# Fitting a nanobody to ribonucleoside-diphosphate reductase

The nanobody covers a surface of β-strands and neighboring helix on a ribonucleoside-diphosphate reductase from the Patescibacteria group. Hydrophobic side chains lie across the strands, with charged residues around them.

Target sequence: MQNPIELTRRRLPDERKGFIHRFQIEGGHKGYITVGIYEDGTPGELFIVMSKGGSTLSGLMDTIAVSVSMLLQHGVPLKLLVKKFANTRFEPFGQTSNLCIPEATSISDYIFRWLGMKFLSLEELTEIGVLTKCHQCEKVIVGENTSYTCIACLSH

Starting nanobody: QVQLQESGGGLVQAGGSLRLSCKASGITFSLYMMTWYRQAPGKERELVALIASTGSSATVDSVKGRFTISRDNVQNTVYLEMNNLKPEDTAVYYCNARELLERGEYWGQGTQVTVSS

In silico complex, binder last:
């Protein structure tokens, strides 16, 4: 007889490591993504901080960050979240300050593409059909590990 | 009871320096992202700097190179070092603490910084 399925939360340790990433999307929308990682390098915590405090957009981004963090801590694979939420379309959208993600169809599209590029392998991104085109040359941006470079346009 | 107490504000001449402090009580401080915001009269509250529970930090472009955020998890305090102050830095500065897993968000009362030309 199988036990009922129980969701066990895997909390991040009290001393955390992670990344902070500044982004800007067309229309003056600036913000920061912070990610806390587990000891194995996988993400478990997300914050999204918009430059304007207290706005509707800021509140919605906070809700997304809380939701993603809870999903990750309950074992939902990042690649599933990236597959589901990349390419979503809603305002604000447009050109971005990130050459590896030159256009985004929403802040959510940007966030999940960035998470995918940061934490998923090329094999995983190919499997889920989420790849980024260089806006300048329209070639697919590919890279290794946590960096992506458009060889035709820029090196970073 | 959760409390955030800002201090260190005041009047300073342009080019001067101030150090803001925000002492937290009633939270597990090391788990919180700490953020400084500021609000000038007639303007919207704006982000100045943030420091994640990871220790990673950032400052916005308008204060980059002049302001530094840091935290002391033993003293439960976040700091904002403000150097080369300009009149446009005049505002009430607010400390914010946020932790997603317990859904807590807290604000301090604010501290006035006034930079005279």
């Amino acid at each position: 007889m199988q036990n009922p399925i129980e969701l066990t939360r895997r909390r991040l340790p009290d001393e955390r490591k992670g990344f902070i990433h500044r982004f800007q999307i067309e229309g003056g929308h600036k913000g920061y993504i912070t990610v806390g990682i587990y000891e194995d390098g996988t993400p478990g915590e997300l914050f999204i901080v918009m430059s304007k405090g207290g706005s509707t957009l800021s509140g919605l981004m906070d809700t997304i960050a809380v939701s993603v963090s809870m999903l990750l801590q309950h074992g939902v694979p990042l690649k599933l979240l990236v597959k589901k939420f990349a390419n979503t379309r809603f305002e604000p959208f447009g050109q971005t300050s990130n050459l590896c993600i030159p256009e985004a169809t929403s802040i959510s599209d940007y966030i999940f593409r960035w998470l995918g590029m940061k934490f998923l392998s090329l094999e995983e991104l190919t499997e889920i059909g989420v790849l980024t085109k260089c806006h300048q040359c329209e070639k697919v941006i590919v890279g290794e590990n946590t960096s992506y470079t458009c060889i035709a346009c820029l090196s970073h | 009871q959760v409390q955030l107490q800002e201090s260190g504000g005041g009047l300073v001449q342009a080019g001067g320096s101030l150090r803001l402090s925000c002492k937290a009580s009633g939270i597990t401080f090391s788990l919180y992202m700490m953020t400084w915001y500021r609000q000038a009269p007639g303007k919207e509250r704006e982000l100045v700097a943030l420091i994640a529970s990871t220790g990673s930090s950032a400052t916005v472009d308008s204060v980059k190179g002049r302001f530094t955020i840091s935290r002391d998890n033993v003293q439960n305090t976040v700091y904002l070092e403000m150097n080369n102050l300009k009149p446009e830095d005049t505002a009430v500065y607010y400390c914010n603490a946020r932790e997603l897993l317990e859904r807590g968000e807290y604000w301090g009362q604010g501290t006035q910084v006034t930079v005279s030309s």

Residues are numbered sequentially along each chain, without an antibody numbering scheme. All structures and binding effects here are computed predictions, not experimental measurements. Each variant is built from and compared with the parent, the best design so far.

## A52L, S56H and R103N

What comes of enlarging two CDR2 residues and removing a CDR3 charge? The variant is predicted to bind more weakly. L52 keeps alanine's contact with target T34 and reaches target I20, which H56 touches as serine did. N103 loses a faint contact with target V66. Crowding around target I20 is one possible cause.

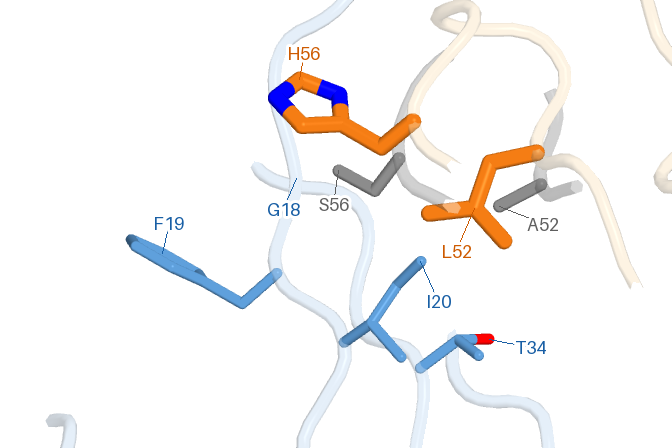
S56H and A52L near target I20 and T34, with old side chains gray, new ones orange and target residues blue. In every panel, a dashed line is a polar contact in that particular model; the discussion ignores those that don't recur across predictions.

## S30G, L50R and L101M

How does the nanobody take a mutation in each CDR? By the model, it is far less likely to bind, and no reliable pose emerges. The parent's L50 rests on target I20, Y32 and V49, where a charge would plausibly be costly. However, L101 against target R9, M70 and Q73 also changes, as does the peripheral S30.

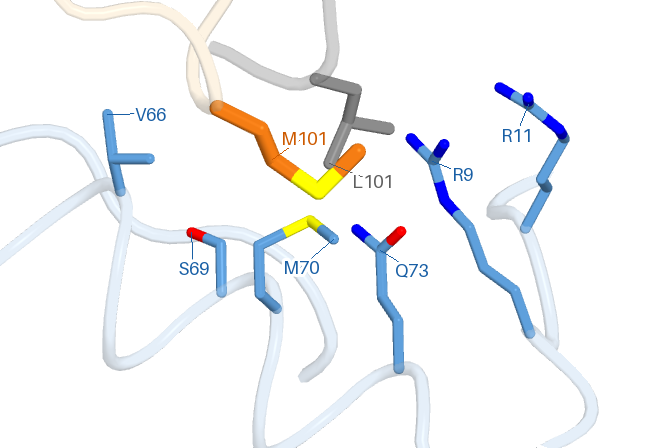
L101M near target R9, M70 and Q73, with the variant laid onto the parent's pose.

## T59Q, R98M and L100G

What if CDR2 gains a glutamine while CDR3 gives up an arginine and a leucine? This is predicted to destabilize the complex. Q59 preserves the backbone hydrogen bond to target Y32. M98 touches target F47 and D62 but cannot form arginine's salt bridge to the latter, and G100 surrenders most of leucine's packing against target F47, A65 and V66. Either loss could matter.

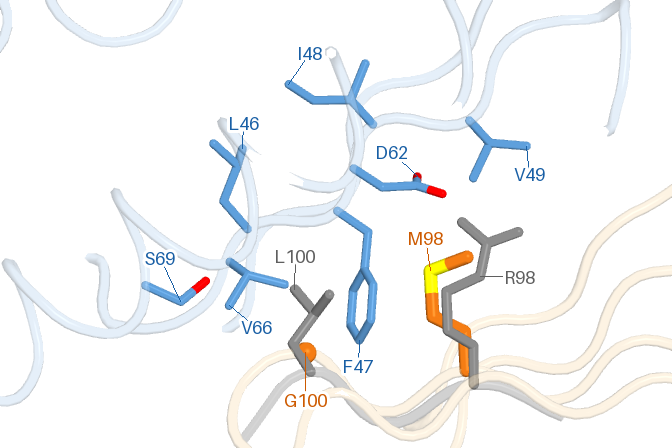
L100G and R98M near target F47, D62 and V66.

## S30H

Does a histidine in CDR1 make a difference? Predicted binding stays about the same, and the parent is retained. H30 rests against target D14, which serine only grazed, but binder L31 loses its contact there, so the changes may cancel.

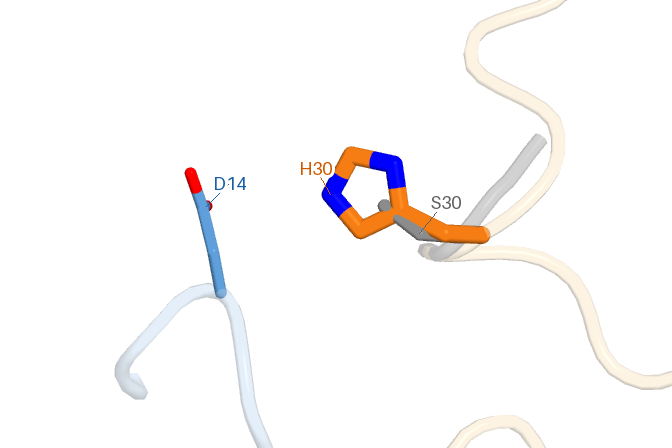
S30H beside target D14.

## M33V, S53Q and L100I

What do two β-branched residues and a longer polar one bring? Together they are predicted to weaken binding. In CDR1, V33 keeps target F47 but no longer reaches target V49, while I100 loses target A65. Q53 retains the hydrogen bond to target E45 and adds contact with target F47, apparently too little to compensate.

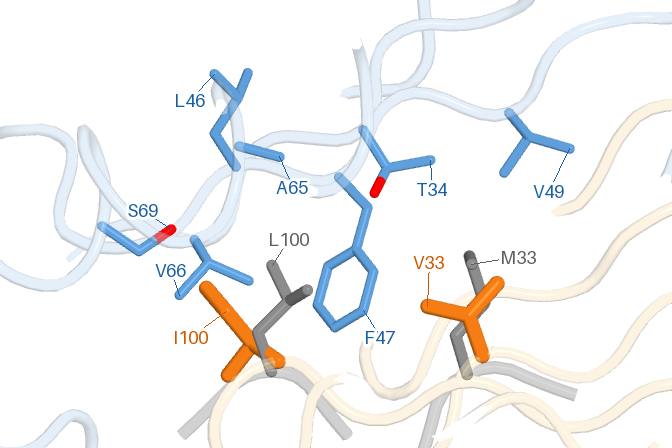
L100I and M33V near target F47, V49, A65 and V66.

## T54R, S57D and R103E

Suppose CDR2 gains two charges and one in CDR3 is reversed: what follows? The model finds binding far less likely and cannot place the nanobody with confidence. The parent's T54 lies against target R16, K17 and G18, so arginine there may be repelled, though the two new acids could also contribute.

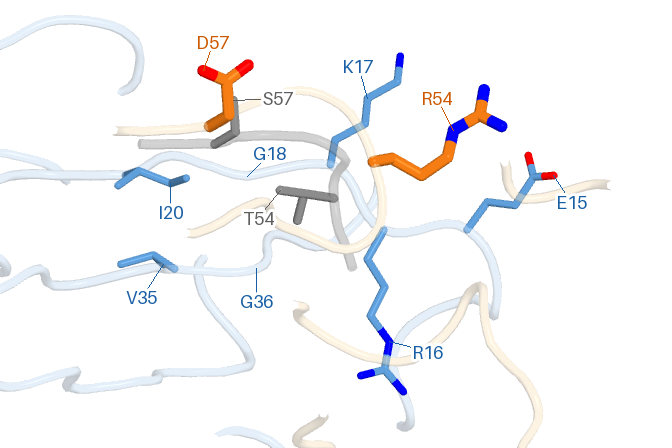
T54R and S57D near target R16, K17, G18 and I20.

## S53P

How does a proline fare in CDR2? It is predicted to stabilize the complex, and this variant becomes the parent. Serine's hydrogen bond to target E45 gives way to packing against target F47, while binder L31 and A58 lose contact with target D14 and I20, respectively. Proline's nonpolar ring may suit the aromatic surface and also stiffen the loop.

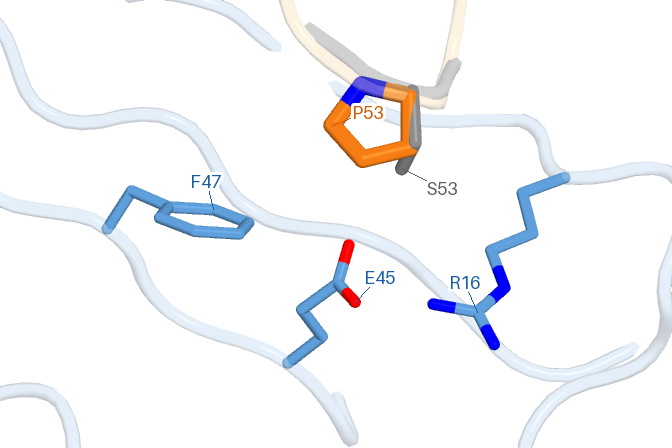
S53P near target R16, E45 and F47.

## T54S, E99R and R103T

What happens when position 54 is trimmed and CDR3's charges are rearranged? Predicted binding hardly moves, so the parent stays. S54 holds target R16 and K17 but loses target G18, while R99 and T103 merely brush target F47 and D62, respectively. Binder A58 regains target I20 as L100 loses target V66, perhaps an even trade.

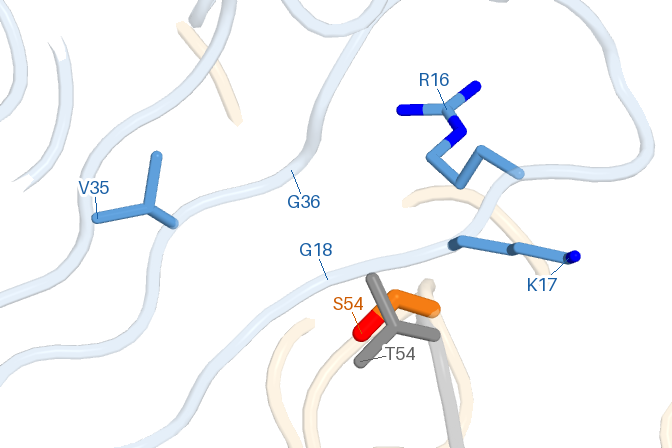
T54S near target R16, K17 and G18.

## S57T, L100P and E102Q

What about a CDR3 proline alongside two polar substitutions? The complex is predicted to be about as stable as before, and the variant is set aside. T57 skims target I20 as serine did, P100 makes lighter contacts than leucine around target F47 and V66, and Q102 loses a salt bridge to target R11. The contacts do not explain why these losses cost so little.

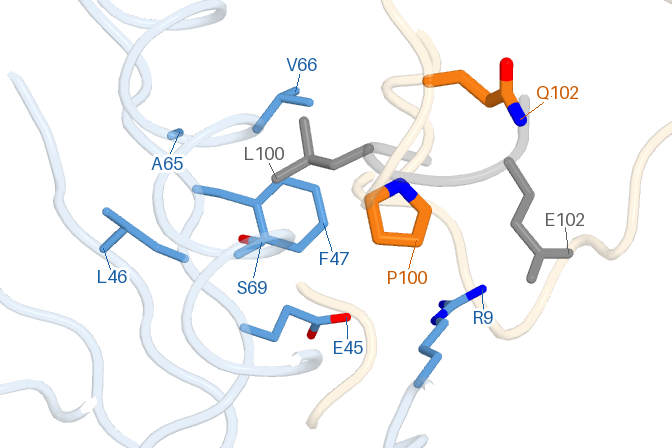
L100P and E102Q near target E45, F47, V66 and S69.

## L50M, S56W and R98K

How do two conservative swaps combine with a tryptophan in CDR2? Binding becomes far less likely by the model, which settles on no dependable pose. The parent's L50 and S56 both touch target I20, so a flexible methionine and a bulky ring might disrupt that patch. Lysine may also fail to reproduce arginine's pairing with target D62.

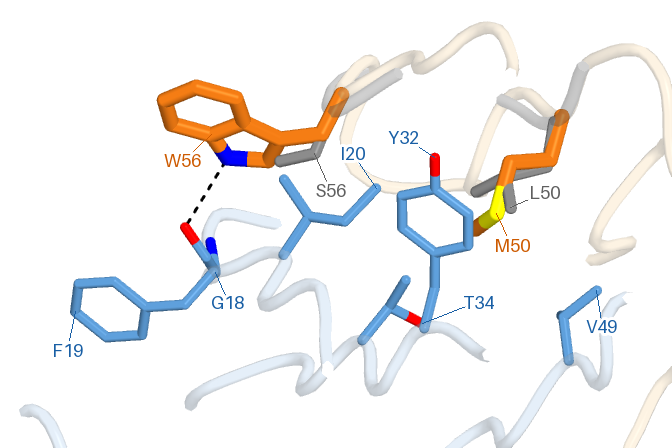
L50M and S56W near target I20, Y32 and V49.

## R103T

What does this CDR3 threonine do alone? It leaves predicted binding essentially unchanged and is not adopted. T103 settles against target V66, whereas arginine had no lasting contact, but binder L100 loses that same partner. Binder Y37 gains a hydrogen bond to the backbone of target M50 as T59 loses its bond to target Y32.

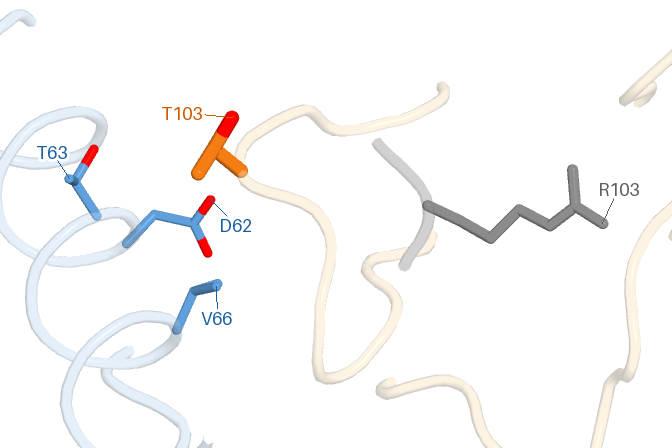
R103T near target D62, T63 and V66, with the parent laid onto the new pose.

## L50V

Does one carbon fewer matter at this CDR2 position? The variant is predicted to bind far more weakly. Leucine fits against target I20, Y32 and V49, whereas valine loses the tyrosine and scarcely reaches the others. Binder M33 also loses target T34. This single mutation suggests that the patch needs leucine's reach as well as its hydrophobicity.

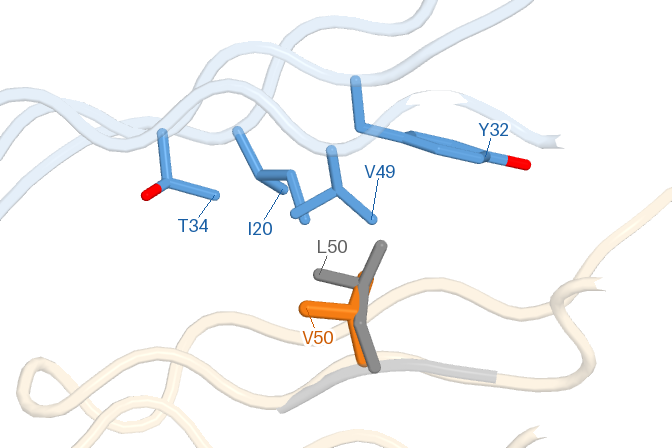
L50V near target I20, Y32, T34 and V49.

## E99R

What follows from this CDR3 charge reversal by itself? It is predicted to destabilize the complex. The parent's glutamate has no persistent target contact, while arginine brings a positive charge near target R11. Repulsion is a reasonable inference, since that approach is not seen in the earlier, neutral variant containing E99R.

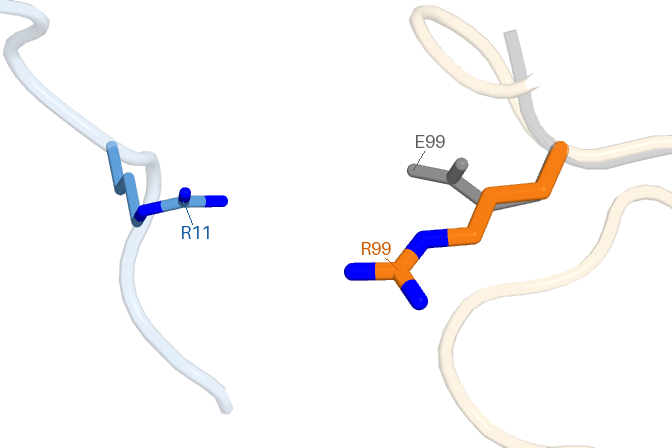
E99R beside target R11.

## L50F, A52L and A58L

What does more hydrophobic bulk across CDR2 do? Much weaker binding is predicted. Each residue keeps its contacts, with F50 adding target T34 and both leucines adding target I20. Yet binder M33 loses target T34, and T54 loses target K17 and G18, suggesting that the larger side chains push their neighbors off the surface.

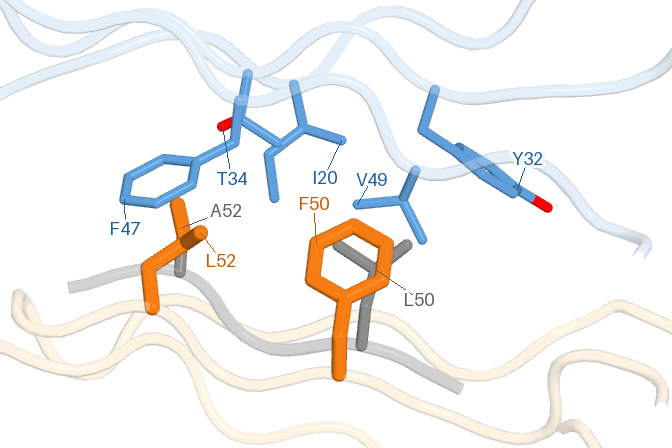
L50F and A52L near target I20, Y32, T34 and V49.

## T54S, L100P and R103T

How do these three familiar mutations behave together? The variant is predicted to bind more tightly and becomes the parent. S54 keeps target R16 and K17, P100 retains only target F47 among leucine's partners, and T103 gains target T63 and V66. Binder Y37 also bonds to the backbone of target M50.

Each mutation has appeared in a neutral variant, so the gain seems to depend on the combination. Perhaps the compact proline lets threonine settle against the helix.

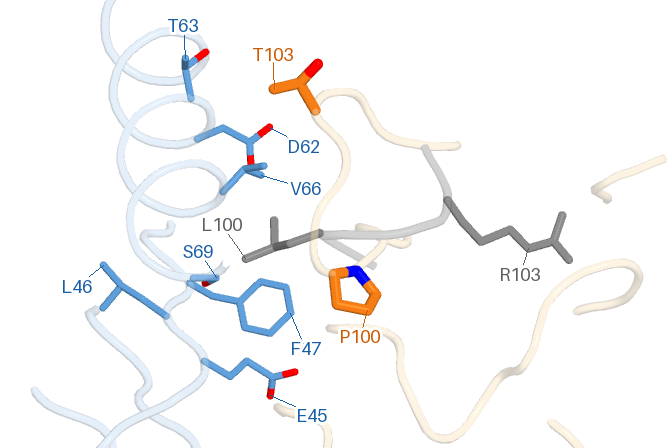
L100P and R103T near target F47, T63 and V66.

## R98Y

What if an aromatic ring replaces this CDR3 arginine? The mutation is predicted to destabilize the complex greatly. In this parent, R98 hydrogen-bonds to target S58. Tyrosine instead lies against target F47 and D62, binder Y37 loses its hydrogen bond, and binder E99 approaches the like-charged target E45. A new salt bridge from E102 to target R11 apparently cannot make up the difference.

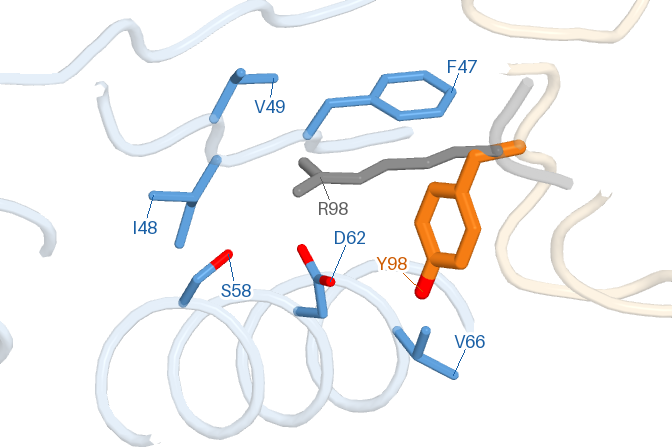
R98Y near target F47, S58 and D62.

## P53V

How does valine compare with the CDR2 proline? Predicted binding is weaker, so proline stays. V53 touches target R16 in place of F47, suggesting that the ring's shape matters beyond its nonpolar character.

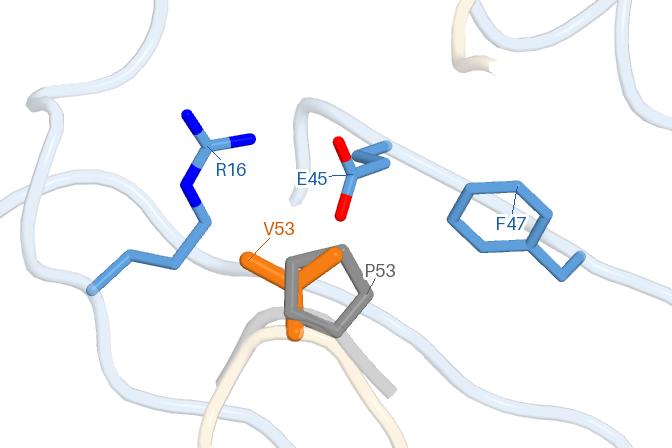
P53V near target R16, E45 and F47.

## The design with S53P, T54S, L100P and R103T

The best design carries these four mutations and is predicted to bind far more tightly than the start, with a confidently modelled interface.

Final nanobody: QVQLQESGGGLVQAGGSLRLSCKASGITFSLYMMTWYRQAPGKERELVALIAPSGSSATVDSVKGRFTISRDNVQNTVYLEMNNLKPEDTAVYYCNAREPLETGEYWGQGTQVTVSS

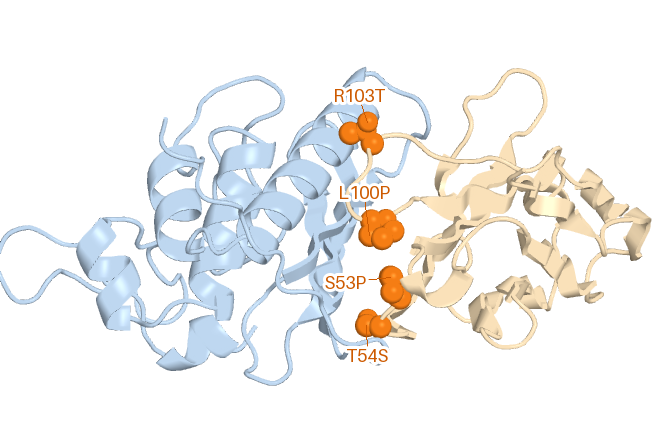
The final complex, with the target pale blue, the nanobody pale orange and side chains that differ from the start as orange spheres.

## What this target wants from a binder

The predictions favor a closely fitted hydrophobic center, with binder M33, L47 and L50 covering target I20, Y32, F47 and V49. Every variant that replaces L50 fares far worse, although only valine is tested alone. Around this center, framework E44 and D61 form salt bridges with target K52 and R22, though neither is tested by mutation.

In CDR2, the model prefers proline at 53 and small residues at 52, 54, 56 and 58. In CDR3, it favors arginine at 98 near target S58 and D62, with L101 along the helix and P100 and T103 introduced together with S54.

The predictions argue against shortening L50, replacing R98, crowding CDR2, or bringing positive charge close to target R11, R16 and K17. Added contacts alone are a poor guide, because a side chain that gains one can cost its neighbors theirs.